Substitutions in a nanobody modelled against a DUF4440 domain

The nanobody covered a surface of the target formed by a short helix, the loop that follows it and several neighboring strands, with a mixture of hydrophobic, polar and charged side chains. The target was a DUF4440 domain-containing protein from leotiomyceta. All structures were computed, and every effect on binding reflects how a predicted interface was rated, with nothing measured.

Target sequence: MTSIIQNSSPVDVVKAFIACVRTKDVEHMRKMMHPKATACLIRENEPHFKPLAEAIDPLAKAEQELVEVSWDEVEHIDGEYATVWATWSMHWDGELHQLGSSSYSCWKSPLSGWIILTMSDVARPPNDTVRV

Starting nanobody sequence: QVQLQESGGGLVQPGGSLRLSCAASGSISSIVTMGWYRQVPGKERELVATITSGGRTKFADSARGRFTISRGNAKNTVYLQMNNLKPEDTAVYYCWSLRLNWPPIDTWGQGTQVTVSS

Structure prediction before any mutation:
């Protein structure tokens, strides 16, 4: 048995997960993560913790077109463990609505290859001025 | 966090009308869609109607032509006008909102019972 997932890097898995946002393919996203995967979302200067599956479930109910784009990915791997850092943007119906940074942790499953264990991020609205 | 408070449910005879209201509070500036789902015991929640912040509406086939959905002036209230009610409209009606966020965040109200007696 040969699986395409078994040959993907951690960053490839994260980018594939992000790509499912546009298609709203929540079922495929669930296959790229551990069933107990956890999200920590920093919003309004507070961390919010929930199962990652619950965080993505509302995507299927959104009527708007959502596009997440990431860049400046940094990957660190130590055996069966990895992290992926990325800067990202989110557009809704073609308008930029959020910017942020994410940290994913991943585990190399003997059966499935790399899968997501946690996703933490911070997000903010776009600025009228360029700031870093 | 968004909190949703429903009102307007109750008992009505077939052919009657009810108007459901839902008021949102909290982090409401980022709400992009509000609407109503309903649930009959033993079945999954089903869409009834939604309205986006831009005014686009969507209705389930069962609601089209009998129900209308509108927003209040302040964008934080949504109304469901239900006309010509039938026994099959009996359900718990839940207000629902979706915030502009990634991952997207939805919120559910506590539900309000609508009973159409035959």

Both chains were numbered sequentially, without an antibody numbering scheme. In the starting model, the binder's CDR3 lay across the target's helix and strands, while CDR1 and CDR2 met the loop at target E63 and Q64. Each trial was compared with the baseline, the best design up to that point.

In trial 1, the CDR3 substitution W102K was favored by the calculation. The tryptophan had filled a largely hydrophobic pocket lined by target V21, L59, L66, W88 and M90, and had hydrogen-bonded to target E68. Lysine kept the backbone hydrogen bonds to target R43 and Q98, still lay against W88 and M90, and formed salt bridges with target E68 and D121. Pairing with these acids probably outweighed the lost hydrophobic contact. Nearby, binder P104 exchanged target P58 for L66. W102K entered the baseline.

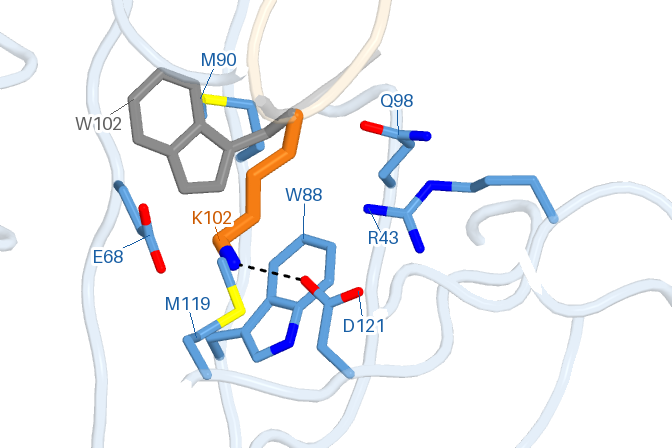
W102K is shown with target R43, E68, W88, M90 and D121, with the old side chain in gray, the new one in orange and target residues in blue. The close-ups each come from a single predicted structure, whose polar contacts are dashed; some don't hold up in repeat predictions, and the text doesn't count them.

Trial 2 tested K102H, which the calculation disfavored. Histidine reached the same target residues, but the salt bridges to E68 and D121 became hydrogen bonds. Because histidine is mostly uncharged at neutral pH, this suggested that the pocket preferred a full positive charge. Lysine was retained.

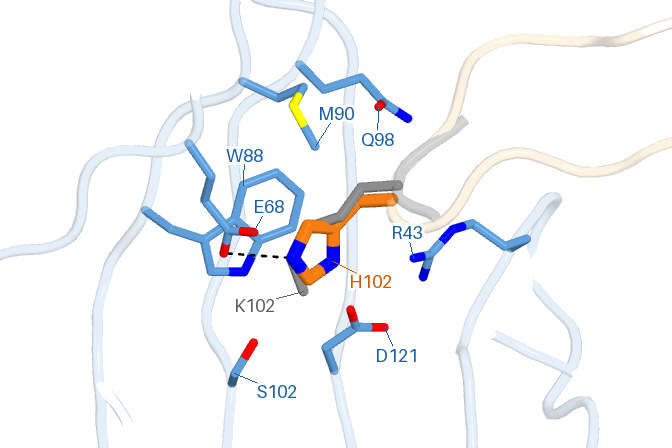
K102H is shown among target R43, E68, W88, M90 and D121.

The pair T52V/P103R, in trial 3, was strongly disfavored. Binder T52 in CDR2 had only grazed target E63 and Q64, whereas P103 in CDR3 had rested against L41 and A55. The variant could not be placed reliably on the target. A long, charged arginine may have suited that nonpolar patch poorly, but the two substitutions were not tested separately.

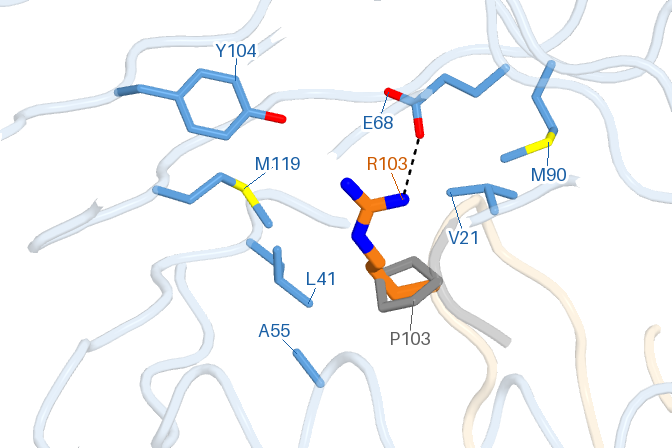
P103R is shown near target L41, A55, M90 and M119.

Trial 4 combined N101D/K102Y and was also strongly disfavored. Binder N101 had hydrogen-bonded to target R43 and Q98, which aspartate scarcely reached. Tyrosine made a hydrogen bond to target E68 but lost the lysine's salt bridges and backbone hydrogen bonds. The binder shifted, and its P104 parted from target L66 and W92. Either substitution could have disturbed the loop.

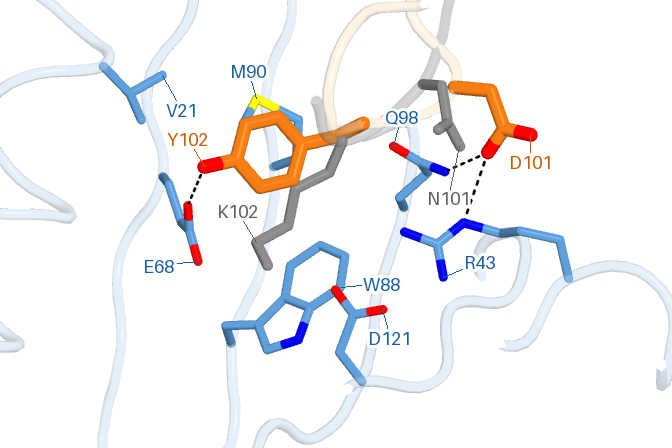
N101D/K102Y is shown with target R43, E68, W88, Q98 and D121.

In trial 5, R99F/P104V was heavily disfavored by the calculation. Binder R99 had lain at the margin of target W92, and phenylalanine found no lasting partner. Binder P104 had nestled among target L59, L66 and W92, whereas valine met P58 and L59. Binder L100 gained target Q64 and L66 but left H97, and the hydrogen bond from binder T50 to target E63 disappeared. Losing the rigid proline may have reshaped CDR3, although its share of the effect was not isolated.

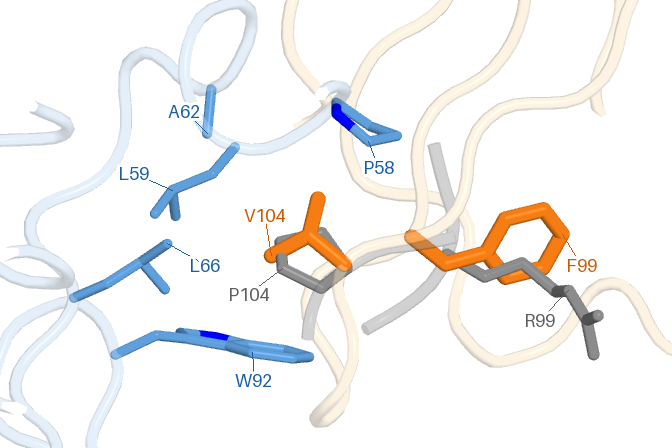
R99F/P104V is shown beside target P58, L59, L66 and W92.

For trial 6, the substitutions were L100F/D106N, and the calculation strongly disfavored them. In the baseline, binder L100 lay against target W92 and H97, and binder D106 touched P58 and formed a salt bridge with K61. Asparagine lacks the charge for that bridge, and phenylalanine adds rigid bulk. With no dependable placement of the variant, neither explanation could be checked.

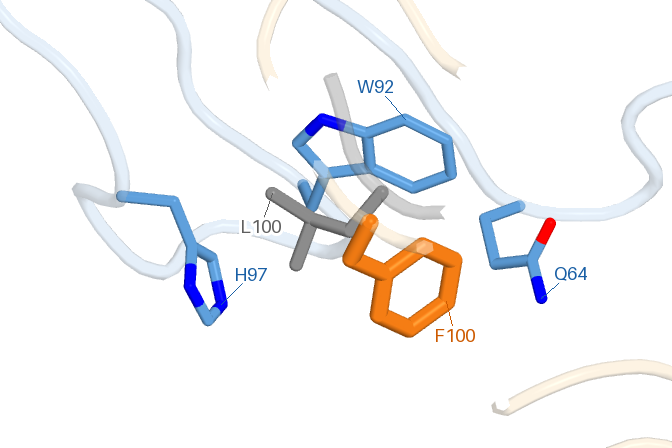
L100F is shown near target Q64, W92 and H97, with the variant superposed on the earlier design's pose.

Trial 7 introduced R99M/P104I, which was disfavored by a wide margin. The model settled on no clear binding mode, so the new contacts were unknown. Binder R99 had contributed little direct contact, making the loss of P104 from its niche among target L59, L66 and W92 the likelier, though unproven, cause.

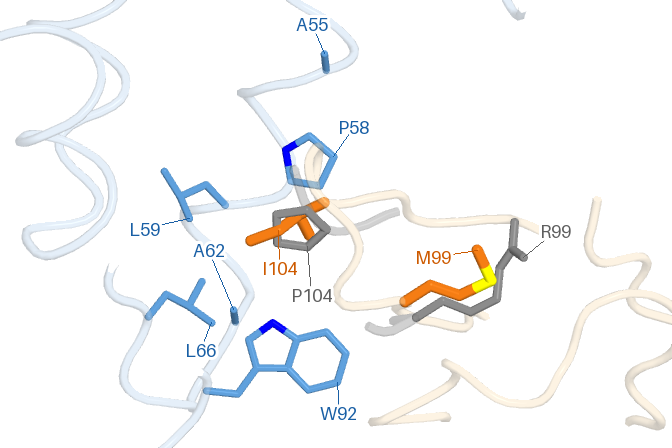
R99M/P104I is shown with target P58, L59, A62, L66 and W92.

The CDR2 substitution T50A, in trial 8, was disfavored. The threonine hydroxyl had hydrogen-bonded to target E63, and alanine made no persistent contact. Binder K58 gained a salt bridge to the same glutamate, but this apparently did not compensate, and threonine was kept.

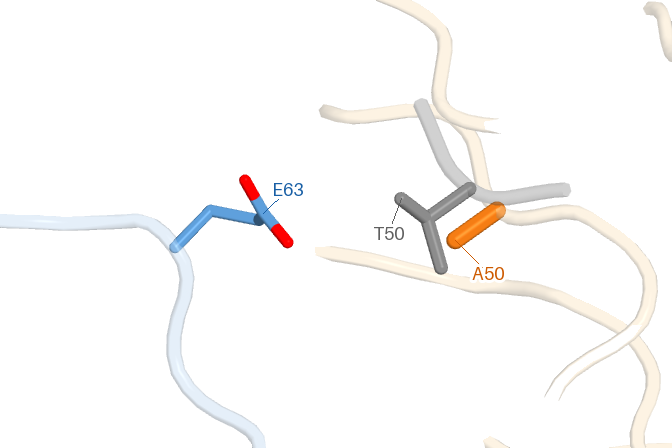
T50A is shown next to target E63.

In trial 9, the calculation strongly disfavored the CDR1 substitution T33V. Valine resembles threonine in shape but has no hydroxyl, and the hydrogen bond to target Q64 was lost. Binder V32 also lost its contacts with Q64, including a backbone hydrogen bond, and binder T50 released target E63, which instead formed a salt bridge with binder K58. The hydroxyl thus seemed to support a wider polar network along the target loop.

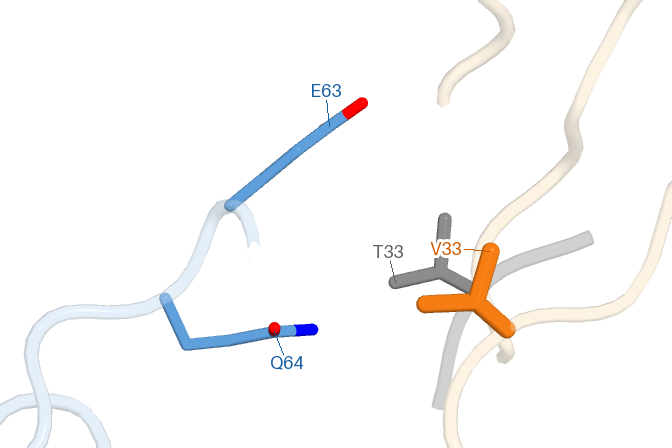
T33V is shown with target E63 and Q64.

Trial 10 examined K102L, and the calculation weighed heavily against it. Leucine gave up the salt bridges to target E68 and D121 and the contacts with W88 and M90, touching only R43 as the binder moved to a different pose. Binder N101 also lost its hydrogen bond to target R43. A purely hydrophobic side chain appeared to be a poor match for a pocket containing acidic groups.

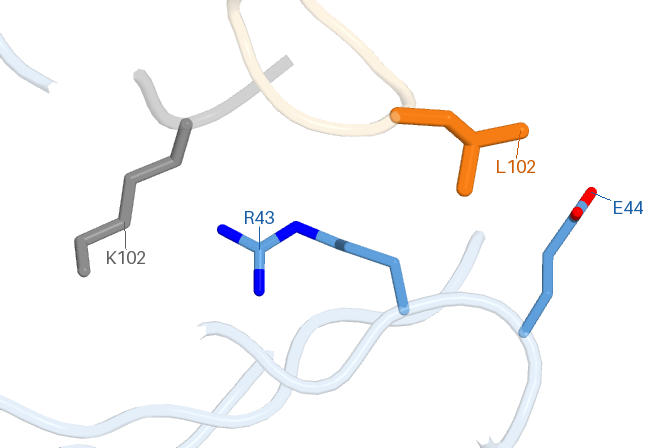
K102L is shown near target R43 and E44, with the old binder superposed on the new pose.

P104Q, tested alone in trial 11, was strongly disfavored. No trustworthy complex emerged to compare with the proline's contacts to target L59, L66 and W92. Together with the valine and isoleucine variants, this suggested that the site needed proline's compact nonpolar ring, its restraint on the backbone, or both.

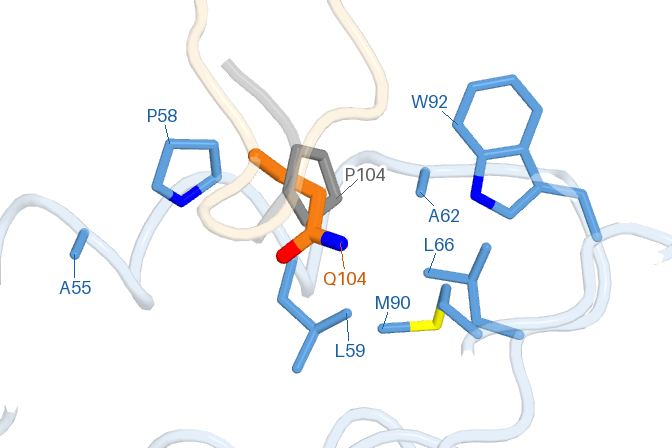
P104Q is shown among target P58, L59, L66, M90 and W92.

In trial 12, the calculation favored L100M. Methionine lay against target W92 and H97 just as leucine had, so the contacts did not explain the gain. Its flexible, unbranched chain may have conformed better to the rings. L100M was added to the baseline.

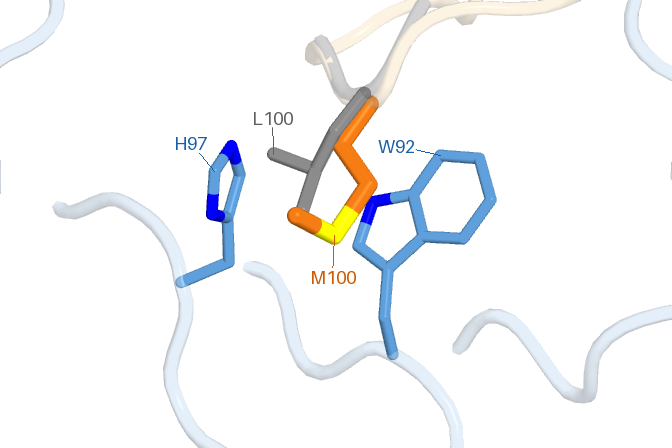
L100M is shown against target W92 and H97.

Trial 13 paired L98M/M100K and was favored as well. Binder L98 had touched target A62, and methionine extended this contact to P58 and K61 on the helix. Lysine at binder position 100 kept the contacts with target W92 and H97, as its long aliphatic stem allows. The broader reach of M98 was a plausible source of the gain, but neither substitution could be credited alone. Both were carried forward.

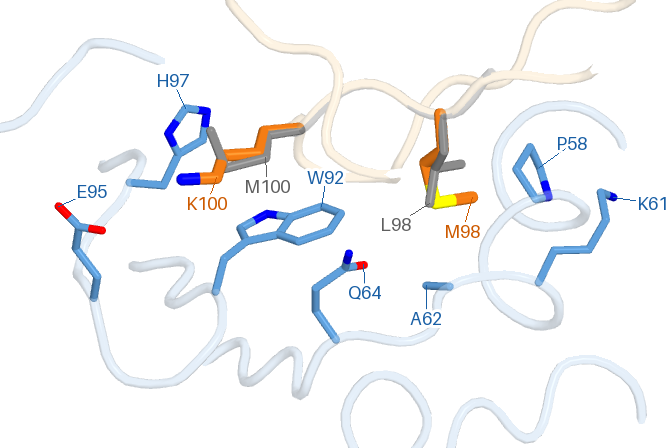
L98M/M100K is shown with target P58, K61, A62, W92 and H97.

The substitution in trial 14, T33F, was strongly disfavored. Phenylalanine leaned against target E63 and Q64 but could not supply the threonine's hydrogen bond to Q64. As with valine, binder T50 lost its bond to target E63 while binder K58 gained a salt bridge there. Framework Y37 also parted from target K61. Added bulk evidently did not replace the polar contact.

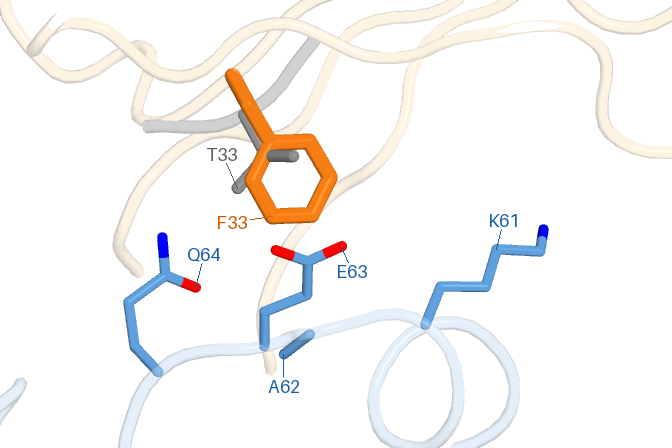
T33F is shown along target K61, A62, E63 and Q64.

Trial 15 made the substitution R99N, to which the calculation was essentially indifferent. Both side chains only brushed target W92. This tolerance pointed further toward position 104 as the problem in trials 5 and 7, although hydrophobic residues at position 99 were never tested alone. The baseline kept arginine.

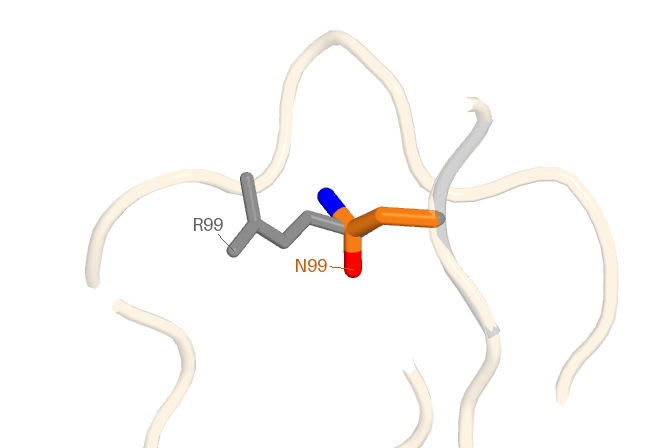
R99N is shown with no target residue near enough to be drawn.

In trial 16, K100I/K102W was disfavored. Isoleucine preserved the contacts with target W92 and H97. Tryptophan again spread through the pocket, reaching target V21, M29, L59 and L66, but offered only a hydrogen bond to E68 in place of the salt bridges to E68 and D121. The result agreed with trial 1, though the isoleucine may also have contributed.

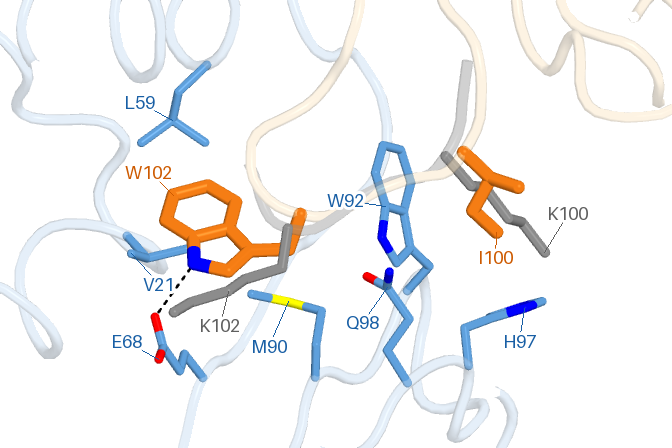
K100I/K102W is shown with target V21, L59, E68, M90, W92 and H97.

Trial 17 tested D106F in CDR3, which the calculation strongly disfavored. Phenylalanine touched target P58 and K61 but could not form the aspartate's salt bridge with K61. Binder M98 lost its contacts with the same residues, and binder N101 lost its hydrogen bond to target R43. The ring may have both removed a charge pair and displaced its neighbor from the helix.

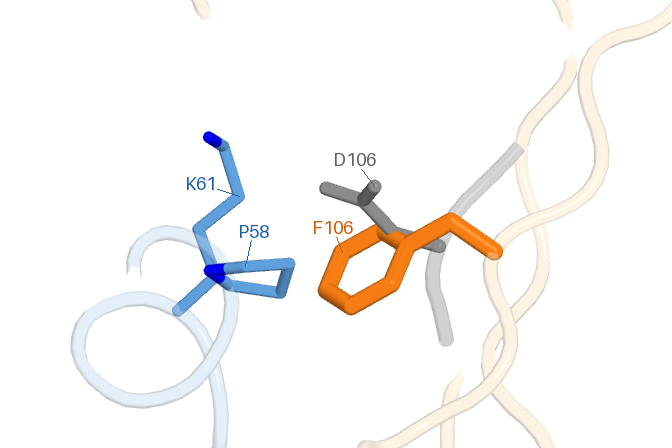
D106F is shown beside target P58 and K61.

The best design overall was the baseline established in trial 13, which differed from the start by L98M/L100K/W102K. The calculation strongly favored it over the starting nanobody, and its interface was predicted with confidence.

Final nanobody sequence: QVQLQESGGGLVQPGGSLRLSCAASGSISSIVTMGWYRQVPGKERELVATITSGGRTKFADSARGRFTISRGNAKNTVYLQMNNLKPEDTAVYYCWSMRKNKPPIDTWGQGTQVTVSS

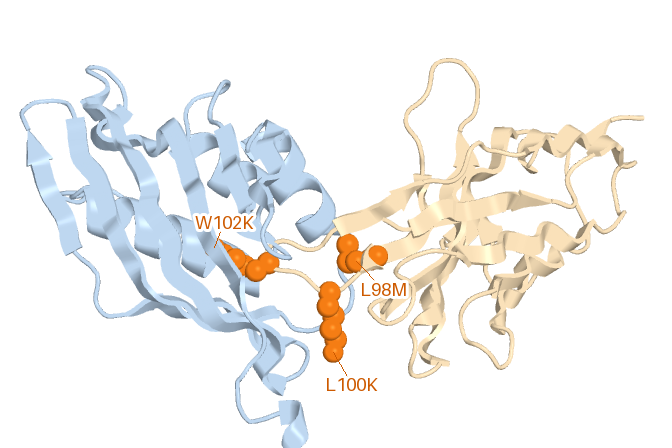
The whole final complex is shown with the target in pale blue, the binder in pale orange and the side chains that differ from the start as orange spheres.

Overall, the predictions favored a binder whose CDR3 placed a long, positively charged side chain at position 102, passing target W88 and M90 to reach E68 and D121. Tryptophan, histidine and leucine were each less suitable. They also favored proline at position 104, against target L59, L66 and W92, and aspartate at position 106, opposite target K61. Flexible, unbranched side chains suited positions 98 and 100, with methionine against the target helix and methionine or lysine against target W92 and H97. Binder N101, bonded to target R43 and Q98, and binder P103, beside target A55, were changed only in disfavored pairs, so the case for keeping them was less direct. Position 99 accepted either arginine or asparagine.

Outside CDR3, the predictions favored small hydroxyl-bearing side chains at binder positions 33 and 50, hydrogen-bonded to target Q64 and E63, respectively. The changes they argued against most consistently were replacing the proline at position 104 and trading a hydrogen bond or salt bridge for hydrophobic contact, even where the new side chain touched more of the target.